Variants of an antibody Fv modelled against a HicB-like antitoxin

The target was a bacterial protein containing a HicB-like antitoxin domain.

Target sequence: MHRYELIVFWSAEDAVFVVRVPELLGCMAHGSTPVEAVESAQTAIDLWLEAARAAGMAIPPAAGRPNVDFPELTAGSPATRS

Starting Fv, with each chain numbered sequentially: VH: QVQLQESGPGLVKPSETLSLTCTVSGFSVDDADNHWVRQAPGKGLEWLGVILFSGLPIYNTPFTSRLTISVDTSKNQFSLKLSSVTAADTAVYYCARNSGVTIAHWGQGTLVTVSS VL: EIVLTQSPDFQSVTPKEKVTITCRASQSIGKALHWYQQKPDQSPKLLIKHASVLVSGIPSRFSGSGSGTDFTLTINSLEAEDAATYYCQQDYTYPKTFGQGTKLEIK

Here is the predicted structure of the unmutated complex.
């Protein structure tokens, strides 16, 4: 299972859920439900990585996000300059 | 509006490389995913591969060793090369382009015959 | 790879009648199923995207339905100009695949 960031959104224009993989440029998937779109994205990531290796491209790392990027995960943290 | 036009030789000898170019008009070639699809005479449609808007190609499994799809942004074109062709590669070749996530714009197609 | 099987392979129909074409996927593909029309000596034309979304400019007599593995294209009142070969196509996963086609002929 990959650790790349997945951004799932409803595409009003296409009337489907779309998954972007921002760390892998051009890697996208879609589905009629968020679960289907995310499942499709795993296969899309596998194929993107295979194509990138065949093309001799460096594989972008799955960096992850620290909790400090998300206010919902950092409740009660004091401001550093207040 | 988007227009796609295939160009290239209509006759290719066996064992040689089939080479086609698709010229995109109305939009930049790197603003969407672009595909190659072929159709043997009297047969159905066969998806060959895609070049993603980022320039990364993904190929259908039977073609991974013989197929190259590339893009030339300065000419607003993307191209197909299929090496080691046989008579089984005789087909009408279409270039196509996504609208959103779905293949929606097609060229007129060009017949390529593989014959000695 | 996901195999799409269309039924029937060929159908001869009378104008003004309702026509139904089916497409069955070898595994669930949600609604990632699209329908194309191809007239003789022409390129394919997208009719229906995502199982049921009619493309702008396509006559309302065309409709699509289904999800998962079983999909249907319907022409509610056939016109003579609808004589063509119809293909389903999936893009749930790579490689993208097409059904074998259904040829529709006017009696």
């Amino acid at each position: 299972m990959h650790r790349y960031e997945l951004i799932v959104f409803w595409s009003a224009e296409d009337a489907v859920f779309v998954v972007r993989v921002p760390e892998l440029l051009g890697c996208m998937a879609h589905g009629s439900t968020p679960v289907e779109a995310v499942e499709s994205a795993q296969t899309a990531i596998d194929l993107w990585l295979e194509a990138a290796r065949a093309a001799g491209m460096a594989i972008p790392p799955a960096a992850g996000r620290p909790n400090v990027d998300f206010p919902e995960l950092t409740a009660g943290s004091p401001a550093t300059r207040s | 509006q988007v227009q796609l036009q295939e160009s290239g030789p209509g006759l290719v000898k066996p064992s040689e490389t089939l080479s086609l170019t698709c010229t995109v008009s109305g939009f930049s070639v790197d603003d969407a995913d672009n595909h190659w699809v072929r159709q043997a005479p009297g047969k159905g449609l066969e998806w060959l591969g895609v070049i993603l808007f980022s320039g990364l190609p993904i190929y259908n499994t039977p073609f991974t060793s013989r197929l190259t799809i590339s893009v030339d942004t300065s000419k607003n074109q993307f191209s197909l090369k299929l090496s080691s062709v046989t008579a089984a590669d005789t087909a009408v070749y279409y270039c196509a382009r996504n609208s959103g996530v779905t293949i929606a714009h097609w060229g007129q197609g060009t017949l390529v015959t593989v014959s000695s | 790879e996901i195999v799409l099987t269309q039924s029937p392979d060929f159908q001869s129909v009378t104008p003004k009648e309702k026509v139904t074409i089916t497409c069955r996927a070898s595994q669930s593909i949600g609604k990632a199923l699209h329908w194309y029309q191809q007239k003789p000596d022409q390129s394919p034309k997208l009719l229906i995207k995502h199982a049921s979304v009619l493309v702008s400019g396509i006559p309302s007599r065309f409709s699509g339905s289904g999800s998962g593995t079983d999909f249907t294209l319907t022409i509610n009142s056939l016109e003579a100009e609808d004589a063509a070969t119809y293909y389903c196509q999936q893009d749930y996963t790579y490689p993208k695949t097409f059904g074998q086609g259904t040829k529709l002929e006017i009696k």

All structures and binding effects described here, however plausible, were predicted rather than measured.

The first mutant carried heavy-chain F53Y in CDR-H2, where the phenylalanine lay against target G26. There was reason to expect that the mutation made binding neither stronger nor weaker. The tyrosine kept the same contact, its hydroxyl apparently adding little, and the starting design remained the parent sequence.

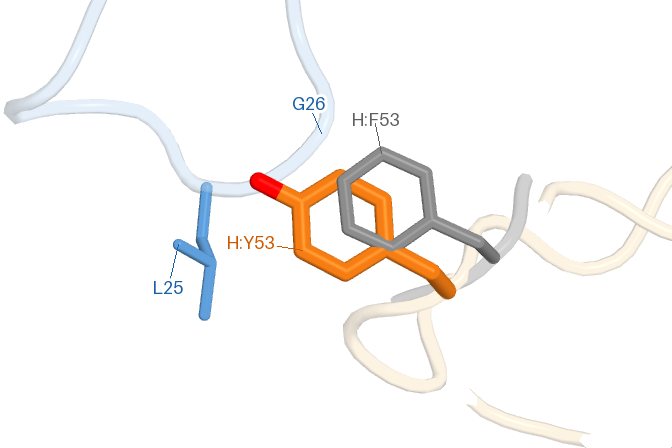
Heavy-chain F53Y beside target L25 and G26, with the old side chain in gray, the new one in orange and target residues in blue. Throughout, dashed lines are the polar contacts of just the one model drawn; the text follows the consensus of the predictions, so the two can differ.

Heavy-chain P57Y replaced a CDR-H2 proline that only grazed target A51. The mutant was predicted to bind less readily and was set aside. It could not be placed reliably on the target, so contacts offered no explanation, although the rigid proline may have helped to shape the loop.

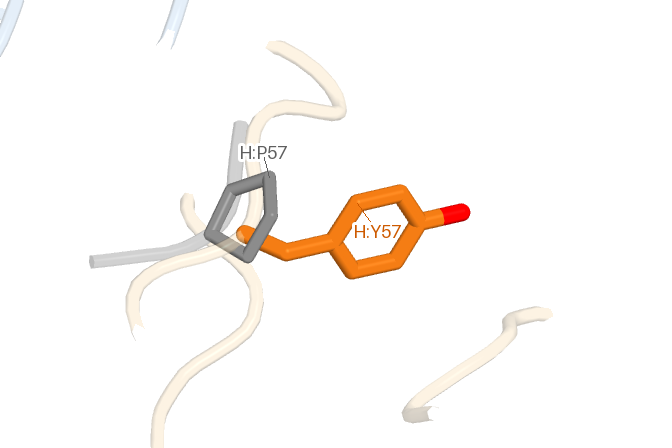
Heavy-chain P57Y, with no target residue near enough to be drawn.

Heavy-chain S54T altered a serine that touched target L25 and hydrogen-bonded to its backbone. Introducing it left the predicted affinity essentially unchanged, and it was not kept. Threonine preserved both interactions, presumably because it also offers a hydroxyl on a short side chain.

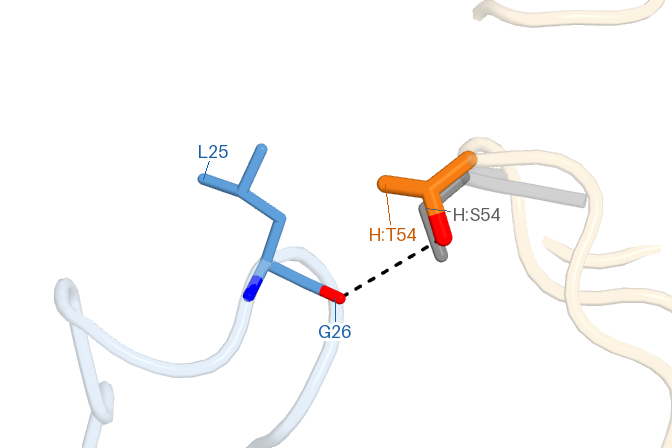
Heavy-chain S54T with target L25 and G26.

In CDR-L3, light-chain Y92K replaced a tyrosine that rested against target S40 and hydrogen-bonded to it through its own backbone. Modelling suggested that the binder gained affinity. The lysine also hydrogen-bonded to target S40, while light-chain H50 lost its bond to the backbone of target D14. A positive charge may have suited the nearby target E36 and E39, although no salt bridge was seen. This mutant became the parent sequence.

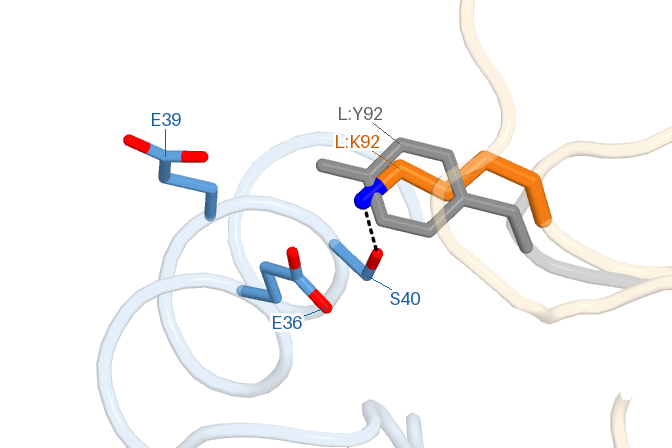
Light-chain Y92K with target E36, E39 and S40.

Light-chain K92Q then exchanged that lysine, the partner of target S40, for a neutral amide. The mutation was expected to weaken binding, so lysine was retained. Glutamine lost the hydrogen bond and scarcely reached the serine, suggesting that the bond, the charge or both mattered.

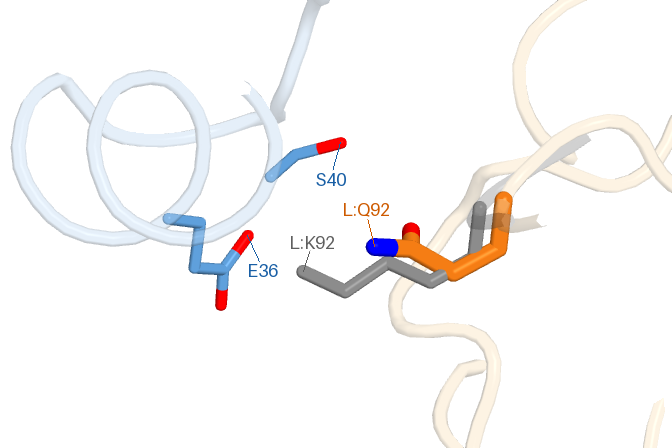
Light-chain K92Q with target E36 and S40.

The next mutant combined heavy-chain F53R, at the contact with target G26, and light-chain D91E, at an aspartate hydrogen-bonded to target H30. It was predicted to bind less readily and was discarded. Arginine still met target G26, but heavy-chain L52 no longer did, and glutamate touched target H30 without the hydrogen bond. The longer acid may have been poorly placed for bonding, but either mutation could have been responsible.

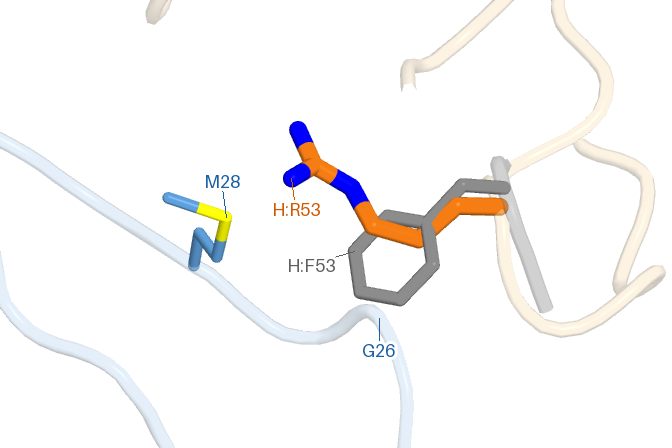
Heavy-chain F53R with target G26 and M28.

Heavy-chain G100N added a side chain to a CDR-H3 glycine in marginal contact with target D14. Its introduction decreased the computed affinity, and glycine was kept. The asparagine both touched and hydrogen-bonded to target D14, so the contacts did not explain the loss. The loop may have needed a conformation that glycine adopts more easily.

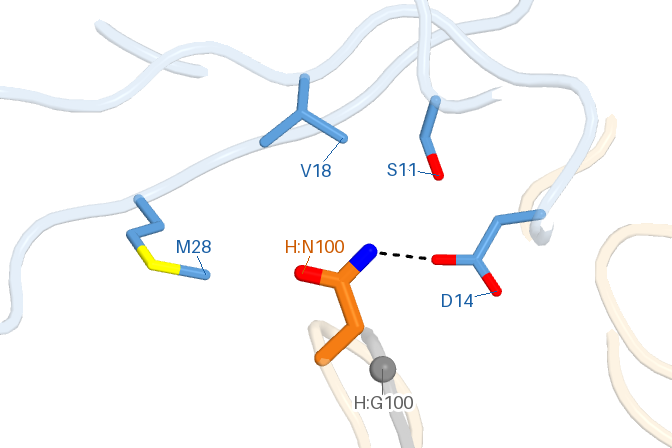
Heavy-chain G100N with target S11, D14, V18 and M28.

Light-chain S52N changed a CDR-L2 serine with no persistent target contact. Modelling suggested that the binder retained its affinity. Asparagine likewise found no steady partner, which probably explained the result, although heavy-chain V101 gained a contact with target V18. The parent sequence stayed as it was.

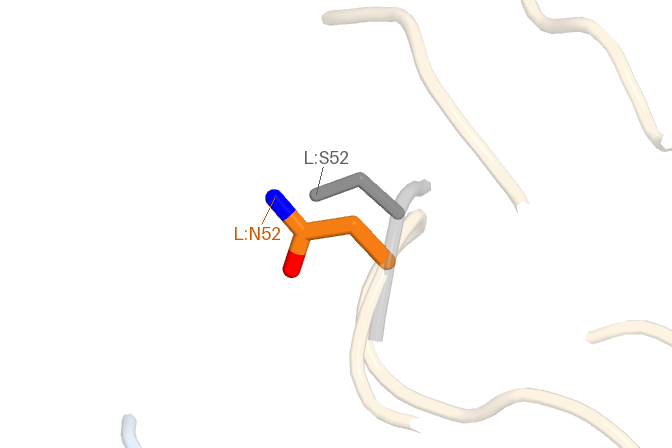
Light-chain S52N, with no target residue near enough to be drawn.

Heavy-chain S99K and V101I were made together in CDR-H3, where the serine brushed target E13 and D14 and the valine lay against target D14 and H30. There was reason to expect much stronger binding, and both mutations entered the parent sequence. Isoleucine kept the valine's contacts and added target M28, whereas lysine only skimmed target E13. Light-chain K49 settled against target D14 but lost its hydrogen bond to the backbone of target E13. Fuller hydrophobic packing and a positive charge near acidic residues were both plausible causes, and this mutant did not separate them.

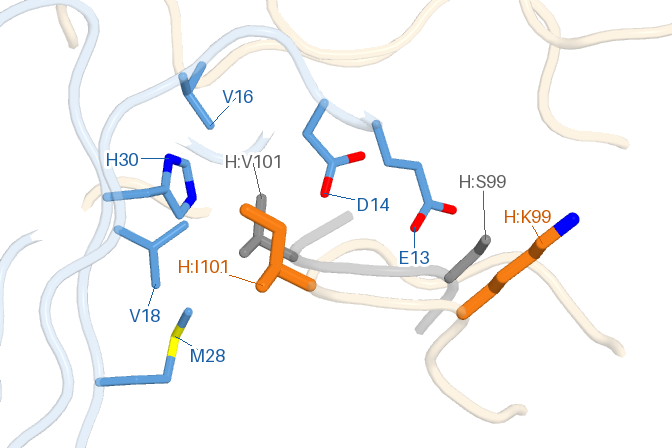
Heavy-chain S99K and V101I with target E13, D14, V16, V18, M28 and H30.

Heavy-chain I58F, at a residue that grazed target A51, was paired with heavy-chain I101V, which shortened the side chain touching target D14, M28 and H30. The mutant was predicted to bind less readily and was not kept. Phenylalanine reached target L47, W48 and A51, while valine kept the isoleucine's partners and added target V18 and a backbone hydrogen bond to target D14. Light-chain K49 reverted to its earlier contacts, and heavy-chain L56 lost target M57. The new ring may have disturbed CDR-H2, or valine may have filled its site less well, but neither effect was isolated.

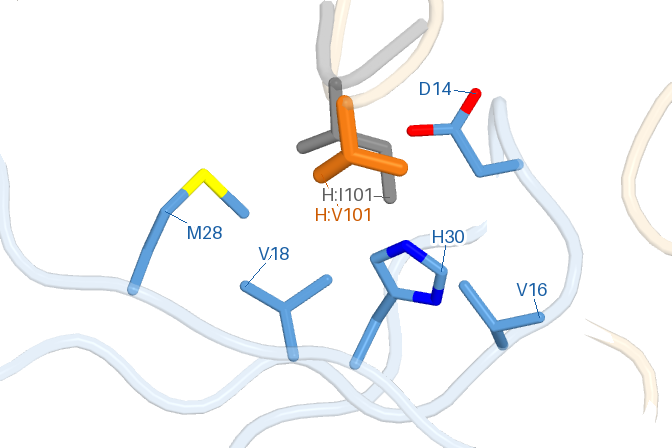
Heavy-chain I101V with target D14, V16, V18, M28 and H30.

Heavy-chain L52F enlarged a CDR-H2 leucine that sat against target G26. Introducing it sharply decreased the predicted affinity, and leucine was retained. The phenylalanine contacted target W48 instead of G26, and heavy-chain I101 gained target V18. A rigid aromatic ring probably fitted this space less well than leucine.

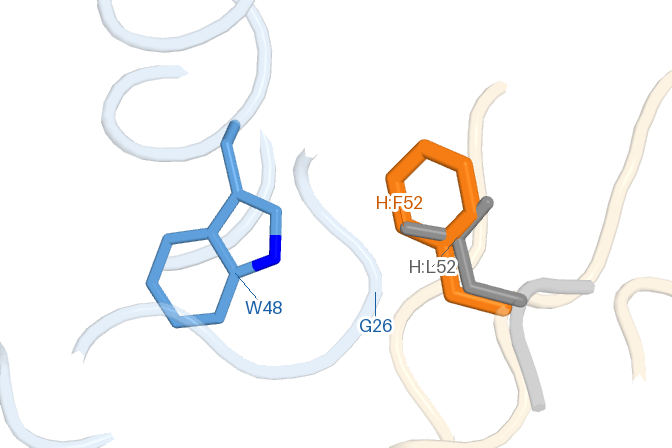
Heavy-chain L52F with target G26 and W48.

Heavy-chain F53Y was next combined with light-chain Y94F, changing rings that contacted target G26 and L47, respectively. Modelling suggested that affinity stayed about the same, and neither mutation was adopted. Both contacts persisted, and the new tyrosine hydrogen-bonded to the backbone of target G26. That bond may only have repaid the cost of removing water from the hydroxyl.

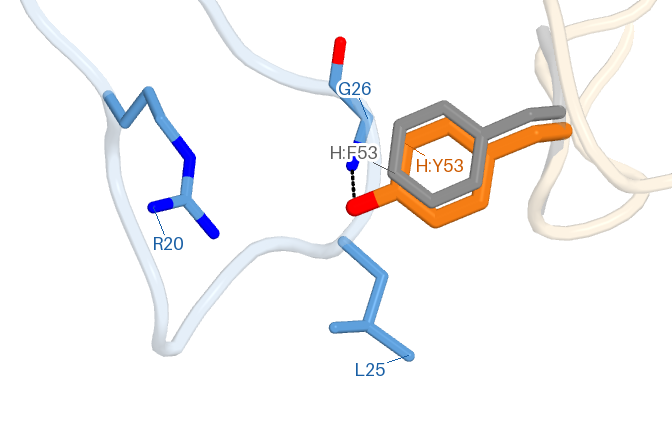
Heavy-chain F53Y with target R20, L25 and G26.

Another mutant joined heavy-chain L52Y, at the leucine against target G26, with light-chain T93L, at a threonine that scarcely met target T43. The pair was expected to weaken binding and was dropped. Tyrosine touched target G26 and W48, heavy-chain I58 gained target L47, and light-chain L93 stayed peripheral. Although the light-chain mutation may have contributed, the result again suggested that aromatic bulk was unfavorable at heavy-chain position 52, even with the glycine contact preserved.

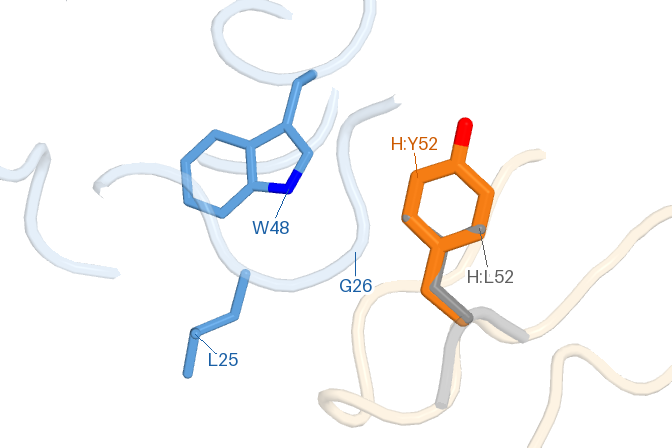
Heavy-chain L52Y with target L25, G26 and W48.

Light-chain V53Q replaced a CDR-L2 valine in faint contact with target D14 and A15. The mutant was predicted to bind more readily and became the parent sequence. Glutamine hydrogen-bonded to the backbone of both residues, which valine's side chain cannot do. Heavy-chain K99 formed a salt bridge with target E13, and heavy-chain I101 gained target V18 and a backbone hydrogen bond to target D14. Light-chain K31 and K49 lost their close packing with target S32 and D14, respectively. The longer, polar side chain probably helped to anchor the target's acidic loop.

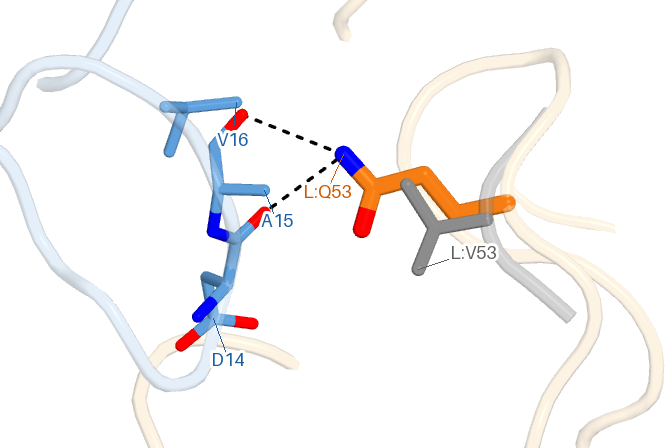
Light-chain V53Q with target D14, A15 and V16.

Heavy-chain L56Y altered a leucine nestled among target W48, A51, A52 and M57. Its introduction greatly decreased the computed affinity, and it was rejected. Tyrosine kept target W48 and M57 but lost both alanines, suggesting that the ring could not sit as closely against the helix.

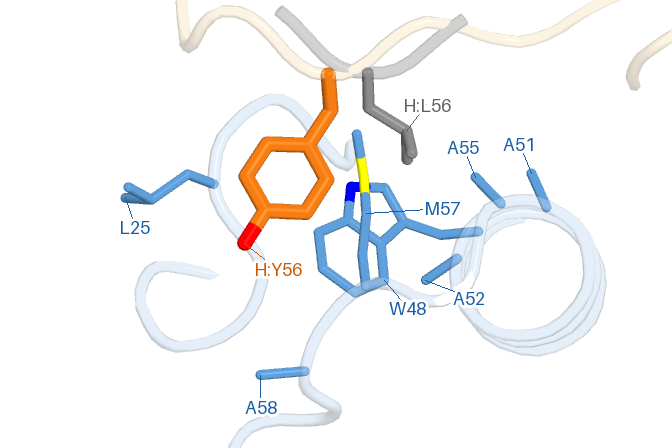
Heavy-chain L56Y with target residues including W48, A51, A52 and M57.

Light-chain Y94D put a small acid in place of the ring resting on target L47. Modelling suggested that the binder retained its affinity, and the parent sequence was left unchanged. Aspartate hardly reached the leucine, implying that the ring's contact had contributed little on balance.

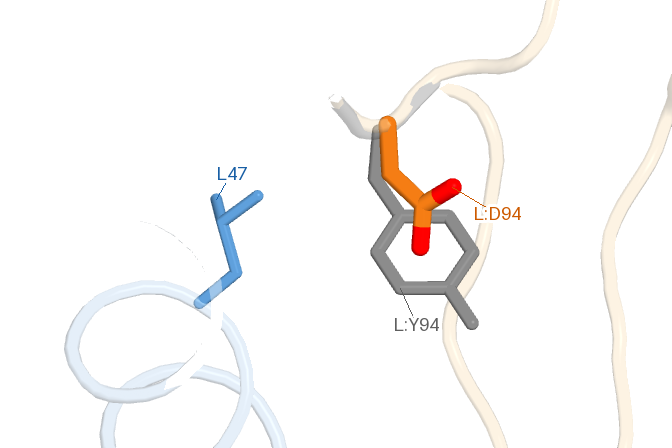
Light-chain Y94D with target L47.

The best design overall carried heavy-chain S99K and V101I with light-chain V53Q and Y92K, and was predicted to bind far better than the starting Fv.

Its sequence was: VH: QVQLQESGPGLVKPSETLSLTCTVSGFSVDDADNHWVRQAPGKGLEWLGVILFSGLPIYNTPFTSRLTISVDTSKNQFSLKLSSVTAADTAVYYCARNKGITIAHWGQGTLVTVSS VL: EIVLTQSPDFQSVTPKEKVTITCRASQSIGKALHWYQQKPDQSPKLLIKHASQLVSGIPSRFSGSGSGTDFTLTINSLEAEDAATYYCQQDKTYPKTFGQGTKLEIK

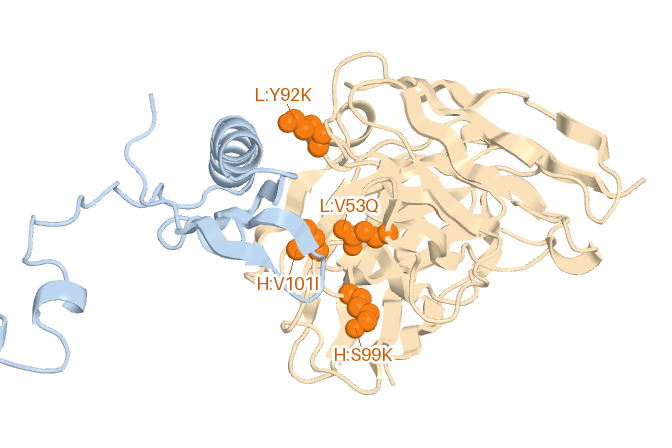
The final complex, with the target in pale blue, the binder in pale orange and side chains that differ from the start as orange spheres.

Taken together, the predictions favored polar and positive partners for target E13 to A15: lysines at heavy-chain 99 and light-chain 49 for the acids, histidine at light-chain 50 beside target D14, and glutamine at light-chain 53 for the backbone. Isoleucine at heavy-chain 101, favored jointly with heavy-chain K99, covered target V18, M28 and H30. Leucine was preferred at heavy-chain 52, against target G26, and at heavy-chain 56, against the hydrophobic patch around target W48. Lysine was preferred at light-chain 92, by target S40. The modelled interface also used an aromatic ring at heavy-chain 53, a small hydroxyl-bearing residue at heavy-chain 54 and an aspartate at light-chain 91 for target H30, whereas light-chain 52 and 94 tolerated the substitutions tried. The predictions disfavored aromatic residues at heavy-chain 52 and 56, tyrosine in place of heavy-chain P57 and asparagine in place of heavy-chain G100, even where such changes added contacts.